# Side chain by side chain: a nanobody against a bacterial helical backbone metal receptor

The target is a bacterial helical backbone metal receptor, possibly a single domain of it.

Target sequence: KENLITPNPKLRACYLIWKDPYMTVGADTFIHDMLSHCGFENVFGNQLRYPVITVDDIRKANPSHLFLSSEPYPFSEKHIEALQKEFPITNIQFV

Starting nanobody, numbered sequentially like the target: QVQLVESGGGLVQPGRSLRLSCAASGYNIGDYLAAWYRQAPGKQRELVASIPDPTKIRYADSVKGRFTISRDNGKNTVYLQMNSLKPEDTAVYYCNVDLGKYWGQGTQVTVSS

This is the structural model for those sequences.
């Protein structure tokens, strides 16, 4: 509502729900739909369910945003710090 | 139309066991992430157990060793086995599938002398 300019292209996001191993969300999940409604492209939207991914997979996908859930895995500030070292220019946030 | 229906709650004495069931209809829970949450009076809803696939399970610290989440895809049902119940476990328990997408209406568990 506050922004009259619609981004084009969409911001590219990876949403993490689990660690050891990292797991993300694919196209047939609720969170994927929510990312789309918020104007993000899910960089793993070509996969289904909750794919297991590595740091290298995230690097190759090159998202501008990396979202960390508090549930089911309790990501915390230490996880942001570790991921920020791997992805220095990526916007990393809790959701 | 999708429904998740929890059952198995009730009033029990401390130290006893209950088994909660979450039966899905209109939707195949398959390998979607399933979870149990609980909400005690005056508290925020909290995650109790989650099962994103058969090999990955996580429990809240307060229930580790006492509760077990499982699923039976043949019955399209998710379970929470609750052993060694404590008064602190008193809450409404909710089933969730696909991280916030489908919720049941809850089943009351009361642990009291």
């Amino acid at each position: 509502k506050e922004n009259l300019i619609t981004p084009n292209p969409k911001l590219r996001a990876c949403y993490l729900i689990w660690k050891d191993p990292y797991m993300t969300v694919g196209a047939d999940t609720f969170i994927h739909d929510m990312l789309s409604h918020c104007g993000f492209e899910n960089v793993f939207g070509n996969q289904l369910r909750y794919p297991v991914i590595t740091v290298d997979d995230i690097r190759k996908a090159n998202p501008s945003h990396l979202f960390l859930s508090s549930e089911p895995y309790p990501f915390s500030e230490k996880h942001i710090e570790a991921l920020q070292k791997e992805f220095p220019i990526t916007n990393i946030q809790f959701v | 139309q999708v429904q998740l229906v929890e059952s198995g709650g009730g009033l029990v004495q401390p130290g006893r066991s209950l088994r909660l069931s979450c039966a899905a209809s209109g939707y195949n829970i398959g390998d979607y992430l399933a979870a149990w949450y609980r909400q005690a009076p005056g508290k925020q809803r909290e995650l109790v157990a989650s099962i994103p696939d058969p090999t990955k399970i996580r429990y809240a610290d307060s229930v580790k060793g006492r509760f077990t989440i499982s699923r039976d895809n043949g019955k399209n049902t998710v379970y929470l086995q609750m052993n060694s119940l404590k008064p602190e476990d008193t809450a409404v328990y909710y089933c969730n599938v696909d991280l916030g997408k489908y919720w049941g209406q809850g089943t009351q568990v009361t642990v009291s002398s």

Every structure and outcome here is a computed prediction, untested by experiment.

## L99->F

Does L99->F, in the nanobody's CDR3, outperform the starting design at binding?

Prediction: No, it underperforms.

L99 nestles against the target's I17, I31 and P72. Phenylalanine keeps these hydrophobic partners and adds Y50, yet the step is discarded. A rigid ring may fit the space less comfortably than leucine.

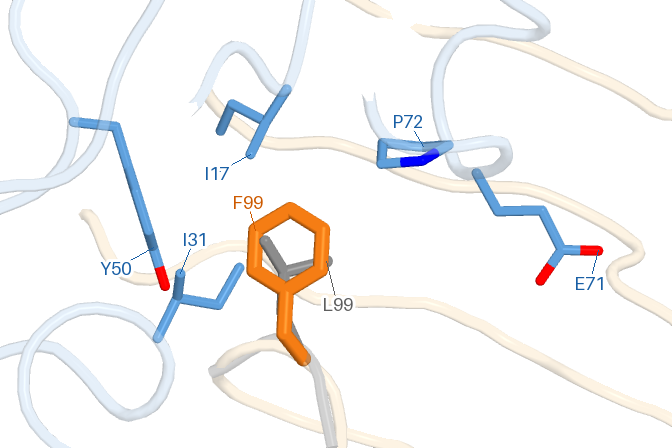
L99->F beside the target's I17, I31, Y50 and P72, with the old side chain gray, the new one orange and target residues blue. Each close-up shows one of several predicted models, with close polar atoms joined by dashes; a bond that most other predictions lack is treated as absent in the text.

## P52->E

Is P52->E, in CDR2, a gain, a loss or neutral for binding?

Prediction: A large loss.

P52 rests on the target's W18 and M23. With glutamate, no reliable binding pose emerges, perhaps because a charge is costly against this nonpolar surface.

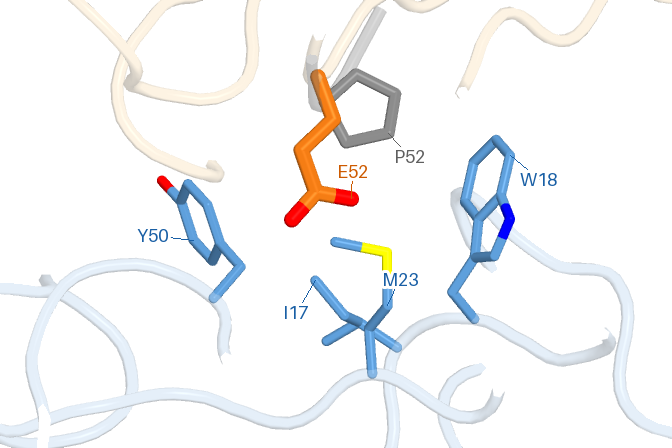
P52->E overlaid on the parent's pose, near the target's I17, W18, M23 and Y50.

## S50->G

S50->G, in CDR2, would impair recognition of the target. True?

Prediction: True, recognition suffers.

The nanobody's S50 only grazes the target's W18 and P72, and glycine retains just the brush with W18. Such light contacts explain little, though glycine could loosen the backbone.

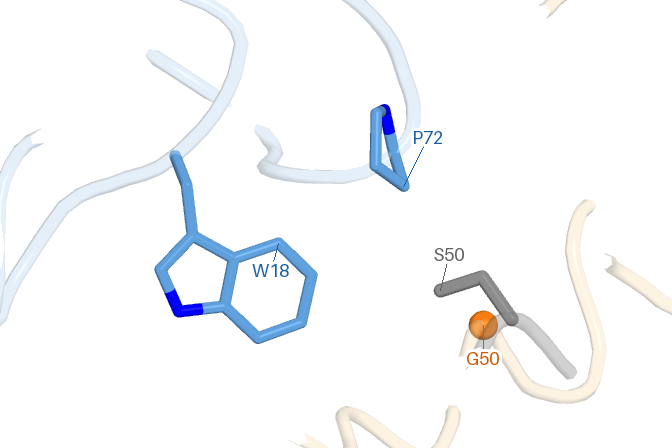
S50->G near the target's W18 and P72.

## P52->L

Does binding survive P52->L intact?

Prediction: Yes, and it improves.

Leucine trades proline's contacts with the target's W18 and M23 for packing against its Y50. Elsewhere, the nanobody's Y32 stops packing on target D28, and its K56 leaves target P21. A longer nonpolar side chain that reaches the tyrosine ring seems worth the trade. This variant becomes the parent sequence.

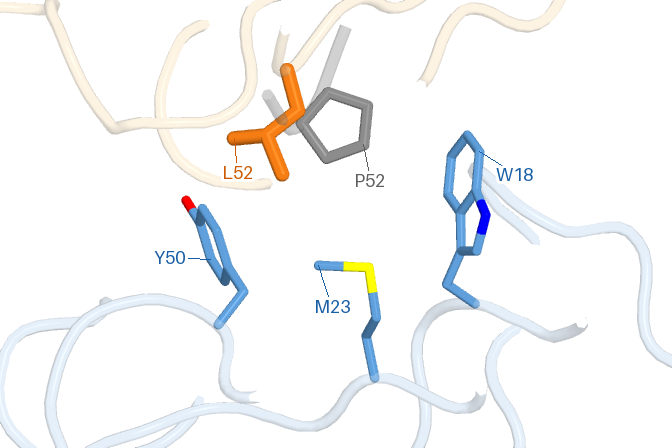
P52->L among the target's W18, M23 and Y50.

## Y32->K

Does Y32->K, in CDR1, bind better than the parent sequence?

Prediction: No, far worse.

Y32 hydrogen-bonds to the target's R49 and D28, including the D28 backbone, and lies against R49 and Y50. Lysine gives no dependable pose. It could in principle pair with D28, but lacks the ring and may repel R49.

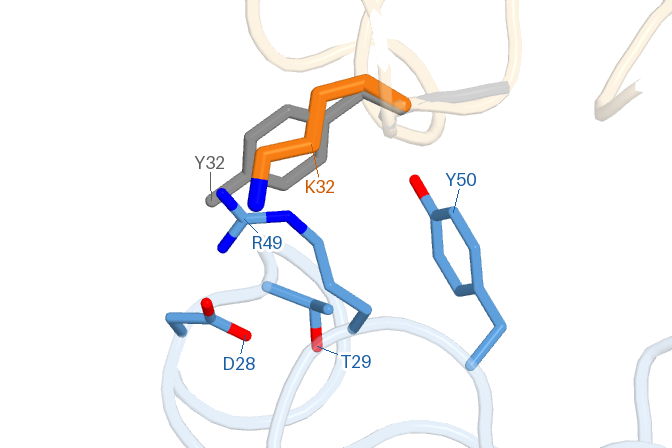
Y32->K overlaid on the parent's pose, with the target's D28, T29, R49 and Y50.

## Y32->Q

How does Y32->Q rate for binding: gain, loss or neutral?

Prediction: Loss, by a wide margin.

Glutamine is uncharged and can form hydrogen bonds, yet it too leaves the pose uncertain. Tyrosine's reach and flat surface probably matter along with its polar tip.

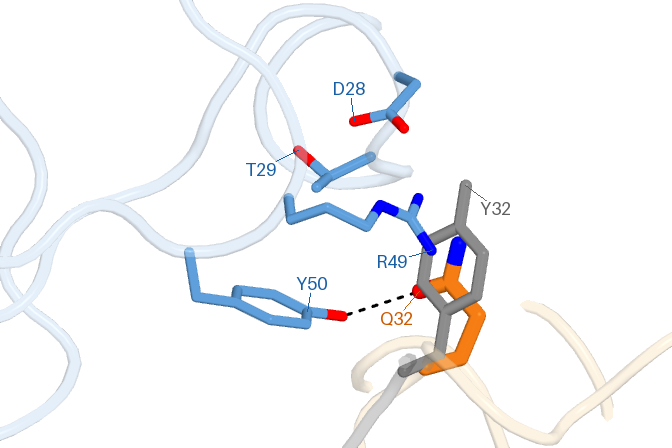
Y32->Q with the target's D28, T29, R49 and Y50.

## D31->N

Is it true that D31->N, in CDR1, would impair recognition?

Prediction: True, and severely.

D31 sits against the target's R49 and forms a salt bridge with it. Asparagine has nearly the same shape without the charge, and no convincing pose results. That suggests the charge pairing helps hold the loop.

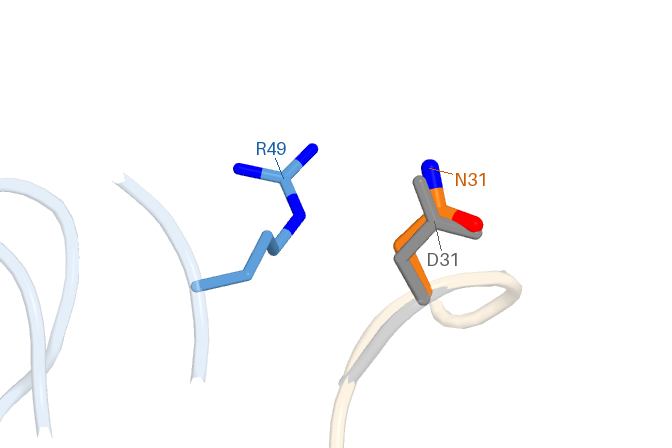
D31->N overlaid on the parent's pose, beside the target's R49.

## R58->Q

Does binding come through R58->Q, in CDR2, intact?

Prediction: Yes, about unchanged.

R58 lies across the target's W18, Y73 and P74 and hydrogen-bonds to the P72 backbone. Glutamine keeps only W18, so the other contacts appear dispensable. Without a gain, R58 stays.

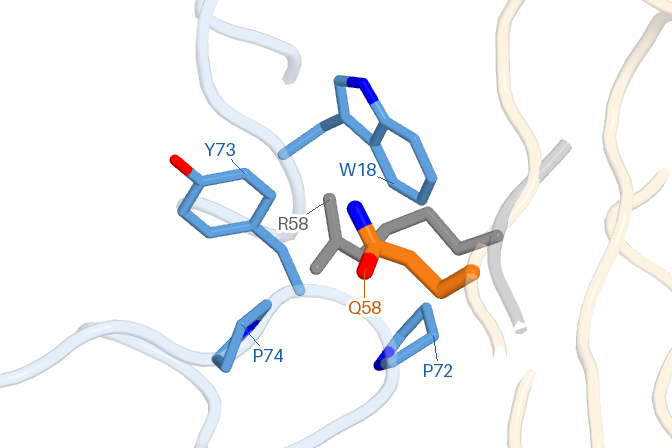
R58->Q near the target's W18, P72, Y73 and P74.

## K101->R

Does K101->R, in CDR3, outperform the parent sequence at binding?

Prediction: Yes, it does.

Lysine simply leans on the target's F30. Arginine keeps that contact, adding a hydrogen bond to the T29 backbone and a salt bridge with D33. Its broad guanidinium group can serve several partners at once, which likely explains the gain. R101 is carried forward.

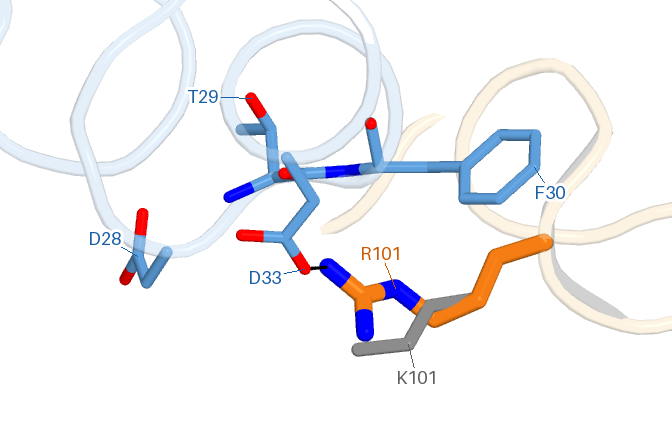
K101->R with the target's D28, T29, F30 and D33.

## G100->I

Is G100->I, in CDR3, a binding gain, a loss or neutral?

Prediction: A heavy loss.

Glycine scarcely meets the target's F30, whereas isoleucine packs against it. However, the nanobody's L99 loses target I17, and its R101 loses the salt bridge to target D33. The added bulk seems to displace both neighbors.

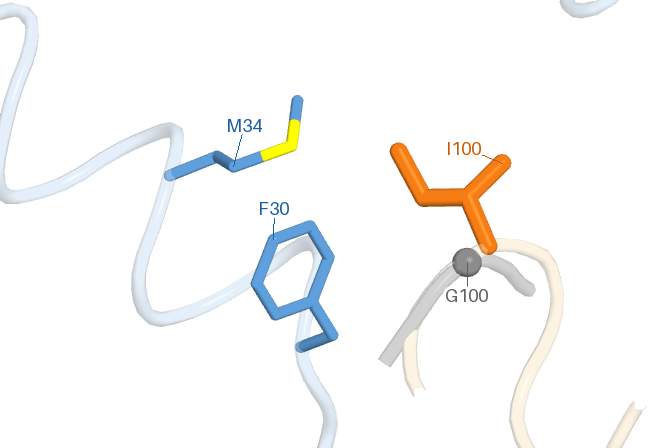
G100->I near the target's F30 and M34.

## K56->H

K56->H, in CDR2, would impair recognition. True?

Prediction: Not true; recognition holds roughly steady.

Both side chains rest on the target's W18 and M23, suggesting that surface contact matters more here than lysine's charge. The parent sequence keeps K56.

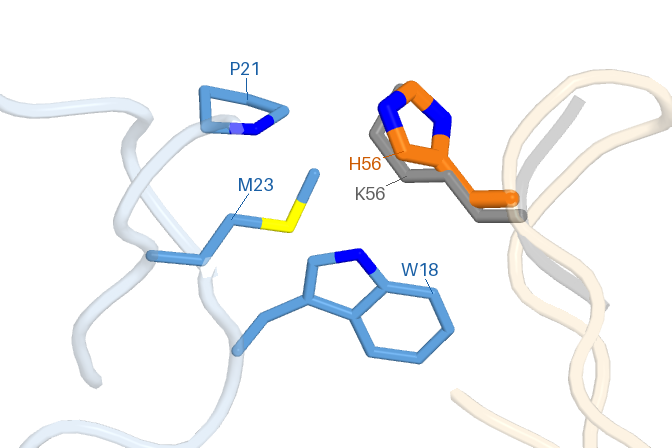
K56->H beside the target's W18, P21 and M23.

## L33->F

Does binding survive L33->F, in CDR1?

Prediction: Yes, and it strengthens.

L33 contacts the target's Y50 and P72, and its backbone hydrogen-bonds to Y50. Phenylalanine preserves all this and reaches I17 and W18, apparently filling the hydrophobic patch better.

Other nanobody residues adjust: Y37 packs against target E71, L99 meets target Y50, and R58 gives up target W18 and Y73 while gaining a hydrogen bond to the S70 backbone. F33 joins the parent sequence.

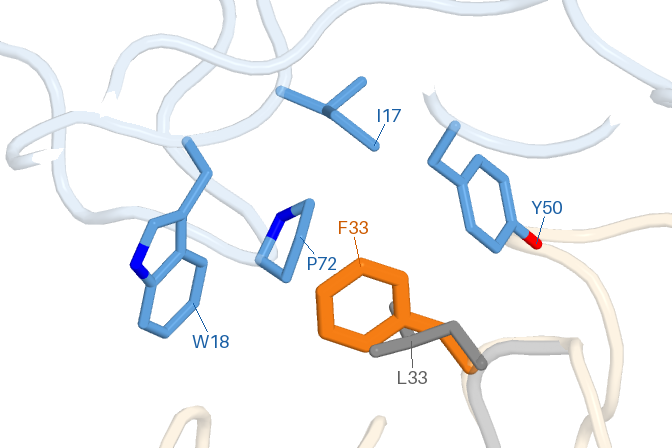
L33->F among the target's I17, W18, Y50 and P72.

## Y32->R

Does the Y32->R variant beat the parent sequence at binding?

Prediction: No, it falls far behind.

Arginine offers a flat end and hydrogen-bond donors, but yields no trustworthy pose. Like lysine and glutamine, it seemingly cannot reproduce tyrosine's fit among the target's D28, R49 and Y50.

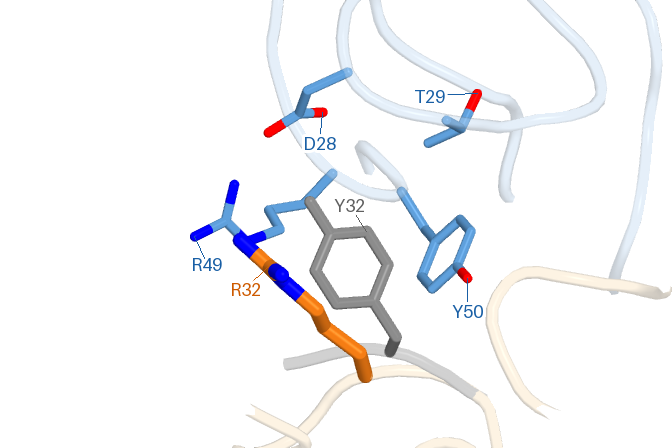
Y32->R overlaid on the parent's pose, with the target's D28, T29, R49 and Y50.

## D98->G

Gain, loss or neutral: what does D98->G, in CDR3, do to binding?

Prediction: A large loss.

D98 tucks against the target's T29 and F30, hydrogen-bonding to the F30 backbone and to Y50. Glycine has no side chain to make those bonds, and the pose becomes uncertain.

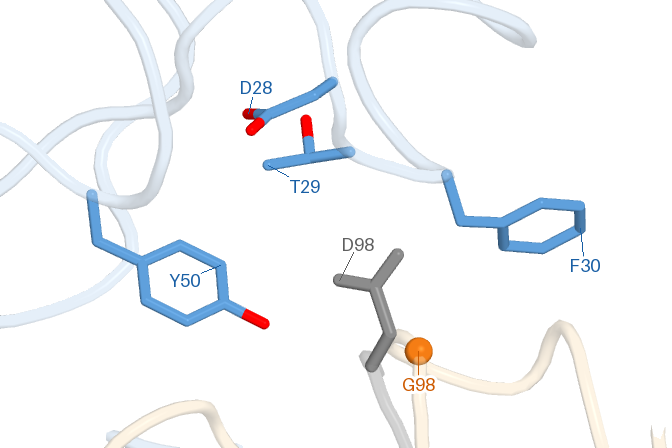
D98->G overlaid on the parent's pose, near the target's D28, T29, F30 and Y50.

## D31->W

Would D31->W impair recognition of the target?

Prediction: Yes, recognition weakens.

Tryptophan still lies against the target's R49 but cannot form the salt bridge. The nanobody also loses Y32's hydrogen bond to R49, Y37's packing on target E71 and R58's bond to the target's S70 backbone. The setback is milder than with asparagine on an earlier parent sequence, perhaps because a broad ring against arginine partly compensates for the missing charge.

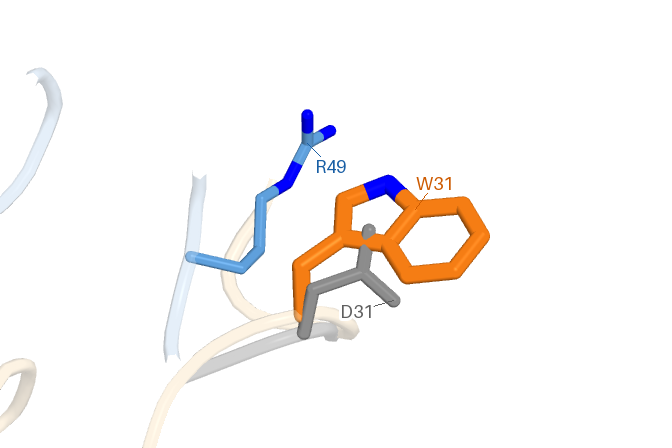
D31->W beside the target's R49.

## D98->Y

Does binding survive D98->Y intact?

Prediction: No, it weakens sharply.

No credible pose appears. Tyrosine can hydrogen-bond, but its hydroxyl probably sits too far out to replace aspartate's links to the target's F30 backbone and Y50.

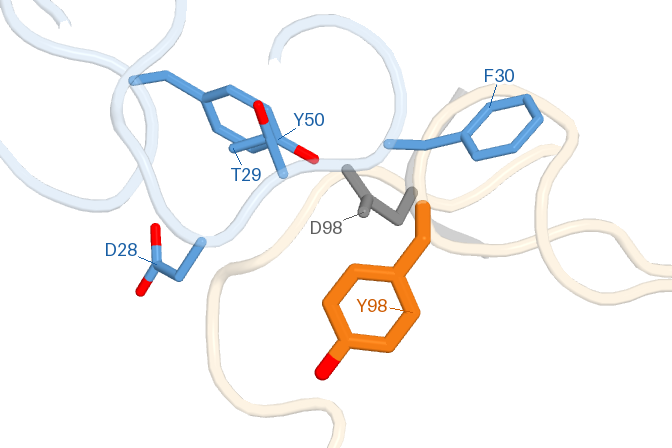
D98->Y overlaid on the parent's pose, near the target's D28, T29, F30 and Y50.

## I57->H

Does I57->H, in CDR2, outperform the parent sequence at binding?

Prediction: No, it underperforms badly.

Either residue only skims the target's W18, so the effect looks indirect. The nanobody's L52 takes over target I17 and W18 from F33, its L99 leaves target Y50, and its Y32 regains packing on target D28. Isoleucine may support the loop shape that keeps the hydrophobic contacts in place.

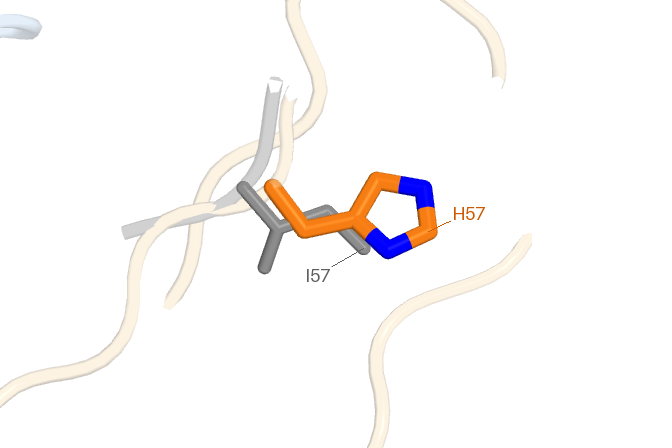
I57->H, with no target residue close enough to be drawn.

## G100->P

Should G100->P be labelled a gain, a loss or neutral for binding?

Prediction: A steep loss.

Proline presses on the target's F30 where glycine only grazes it. Meanwhile, hydrogen bonds vanish from the nanobody's Y32 to target D28, from R58 to the target's S70 backbone, and from D98 to target Y50. Together with isoleucine, this suggests the loop needs glycine's small size or backbone freedom.

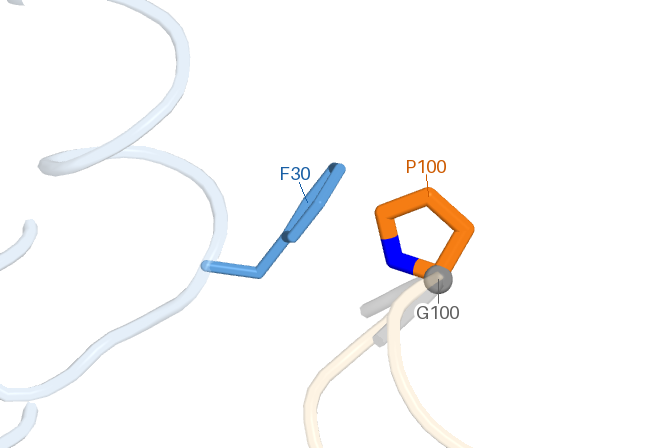
G100->P beside the target's F30.

## D98->L

D98->L would impair recognition of the target. True?

Prediction: True, greatly so.

Leucine resembles aspartate in shape but cannot accept hydrogen bonds from the target's F30 backbone or Y50, and again no reliable pose forms. All the replacements tried here point to a need for a short, polar side chain.

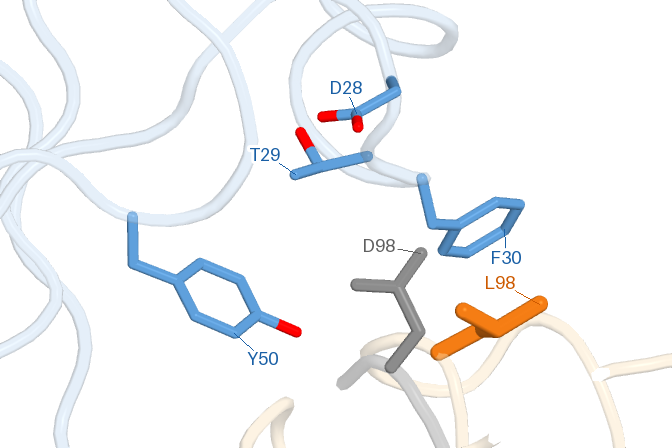
D98->L overlaid on the parent's pose, near the target's D28, T29, F30 and Y50.

## The resulting design

The best design carries P52->L + K101->R + L33->F. It is predicted to bind far better than the start, with a confidently modelled interface.

Final sequence: QVQLVESGGGLVQPGRSLRLSCAASGYNIGDYFAAWYRQAPGKQRELVASILDPTKIRYADSVKGRFTISRDNGKNTVYLQMNSLKPEDTAVYYCNVDLGRYWGQGTQVTVSS

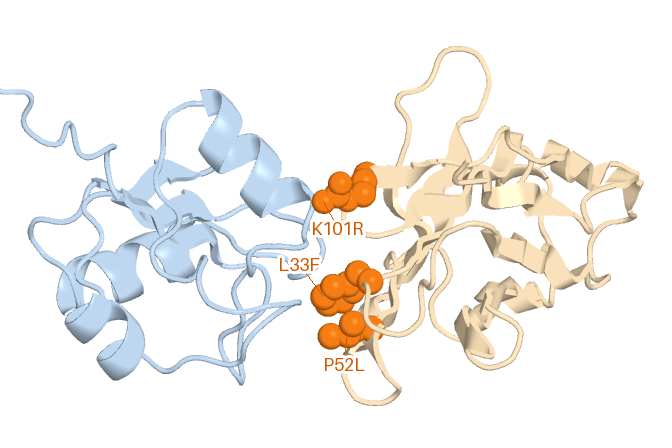
The whole final complex, with the target pale blue, the nanobody pale orange and side chains that differ from the start as orange spheres.

## What this target wants from a binder

The predictions favor precise polar anchors: the nanobody's aspartate 31 against target R49, tyrosine 32 among target D28, R49 and Y50, and aspartate 98 bonded to the target's F30 backbone and Y50. Arginine at 101 adds links to the target's T29 backbone and D33.

They also favor well-fitted nonpolar side chains on the target's patch of I17, W18, I31, Y50 and P72: phenylalanine at nanobody position 33, and leucine at 52 and 99. Framework residues Y37 and L47 meet target E71, though neither is varied. Position 56 tolerates histidine, and 58 glutamine.

The predictions argue against replacing the anchors at 31, 32 and 98, or placing glutamate at 52 or phenylalanine at 99. They also favor keeping the nanobody's S50, I57 and G100, which hardly touch the target but may hold their neighbors in position.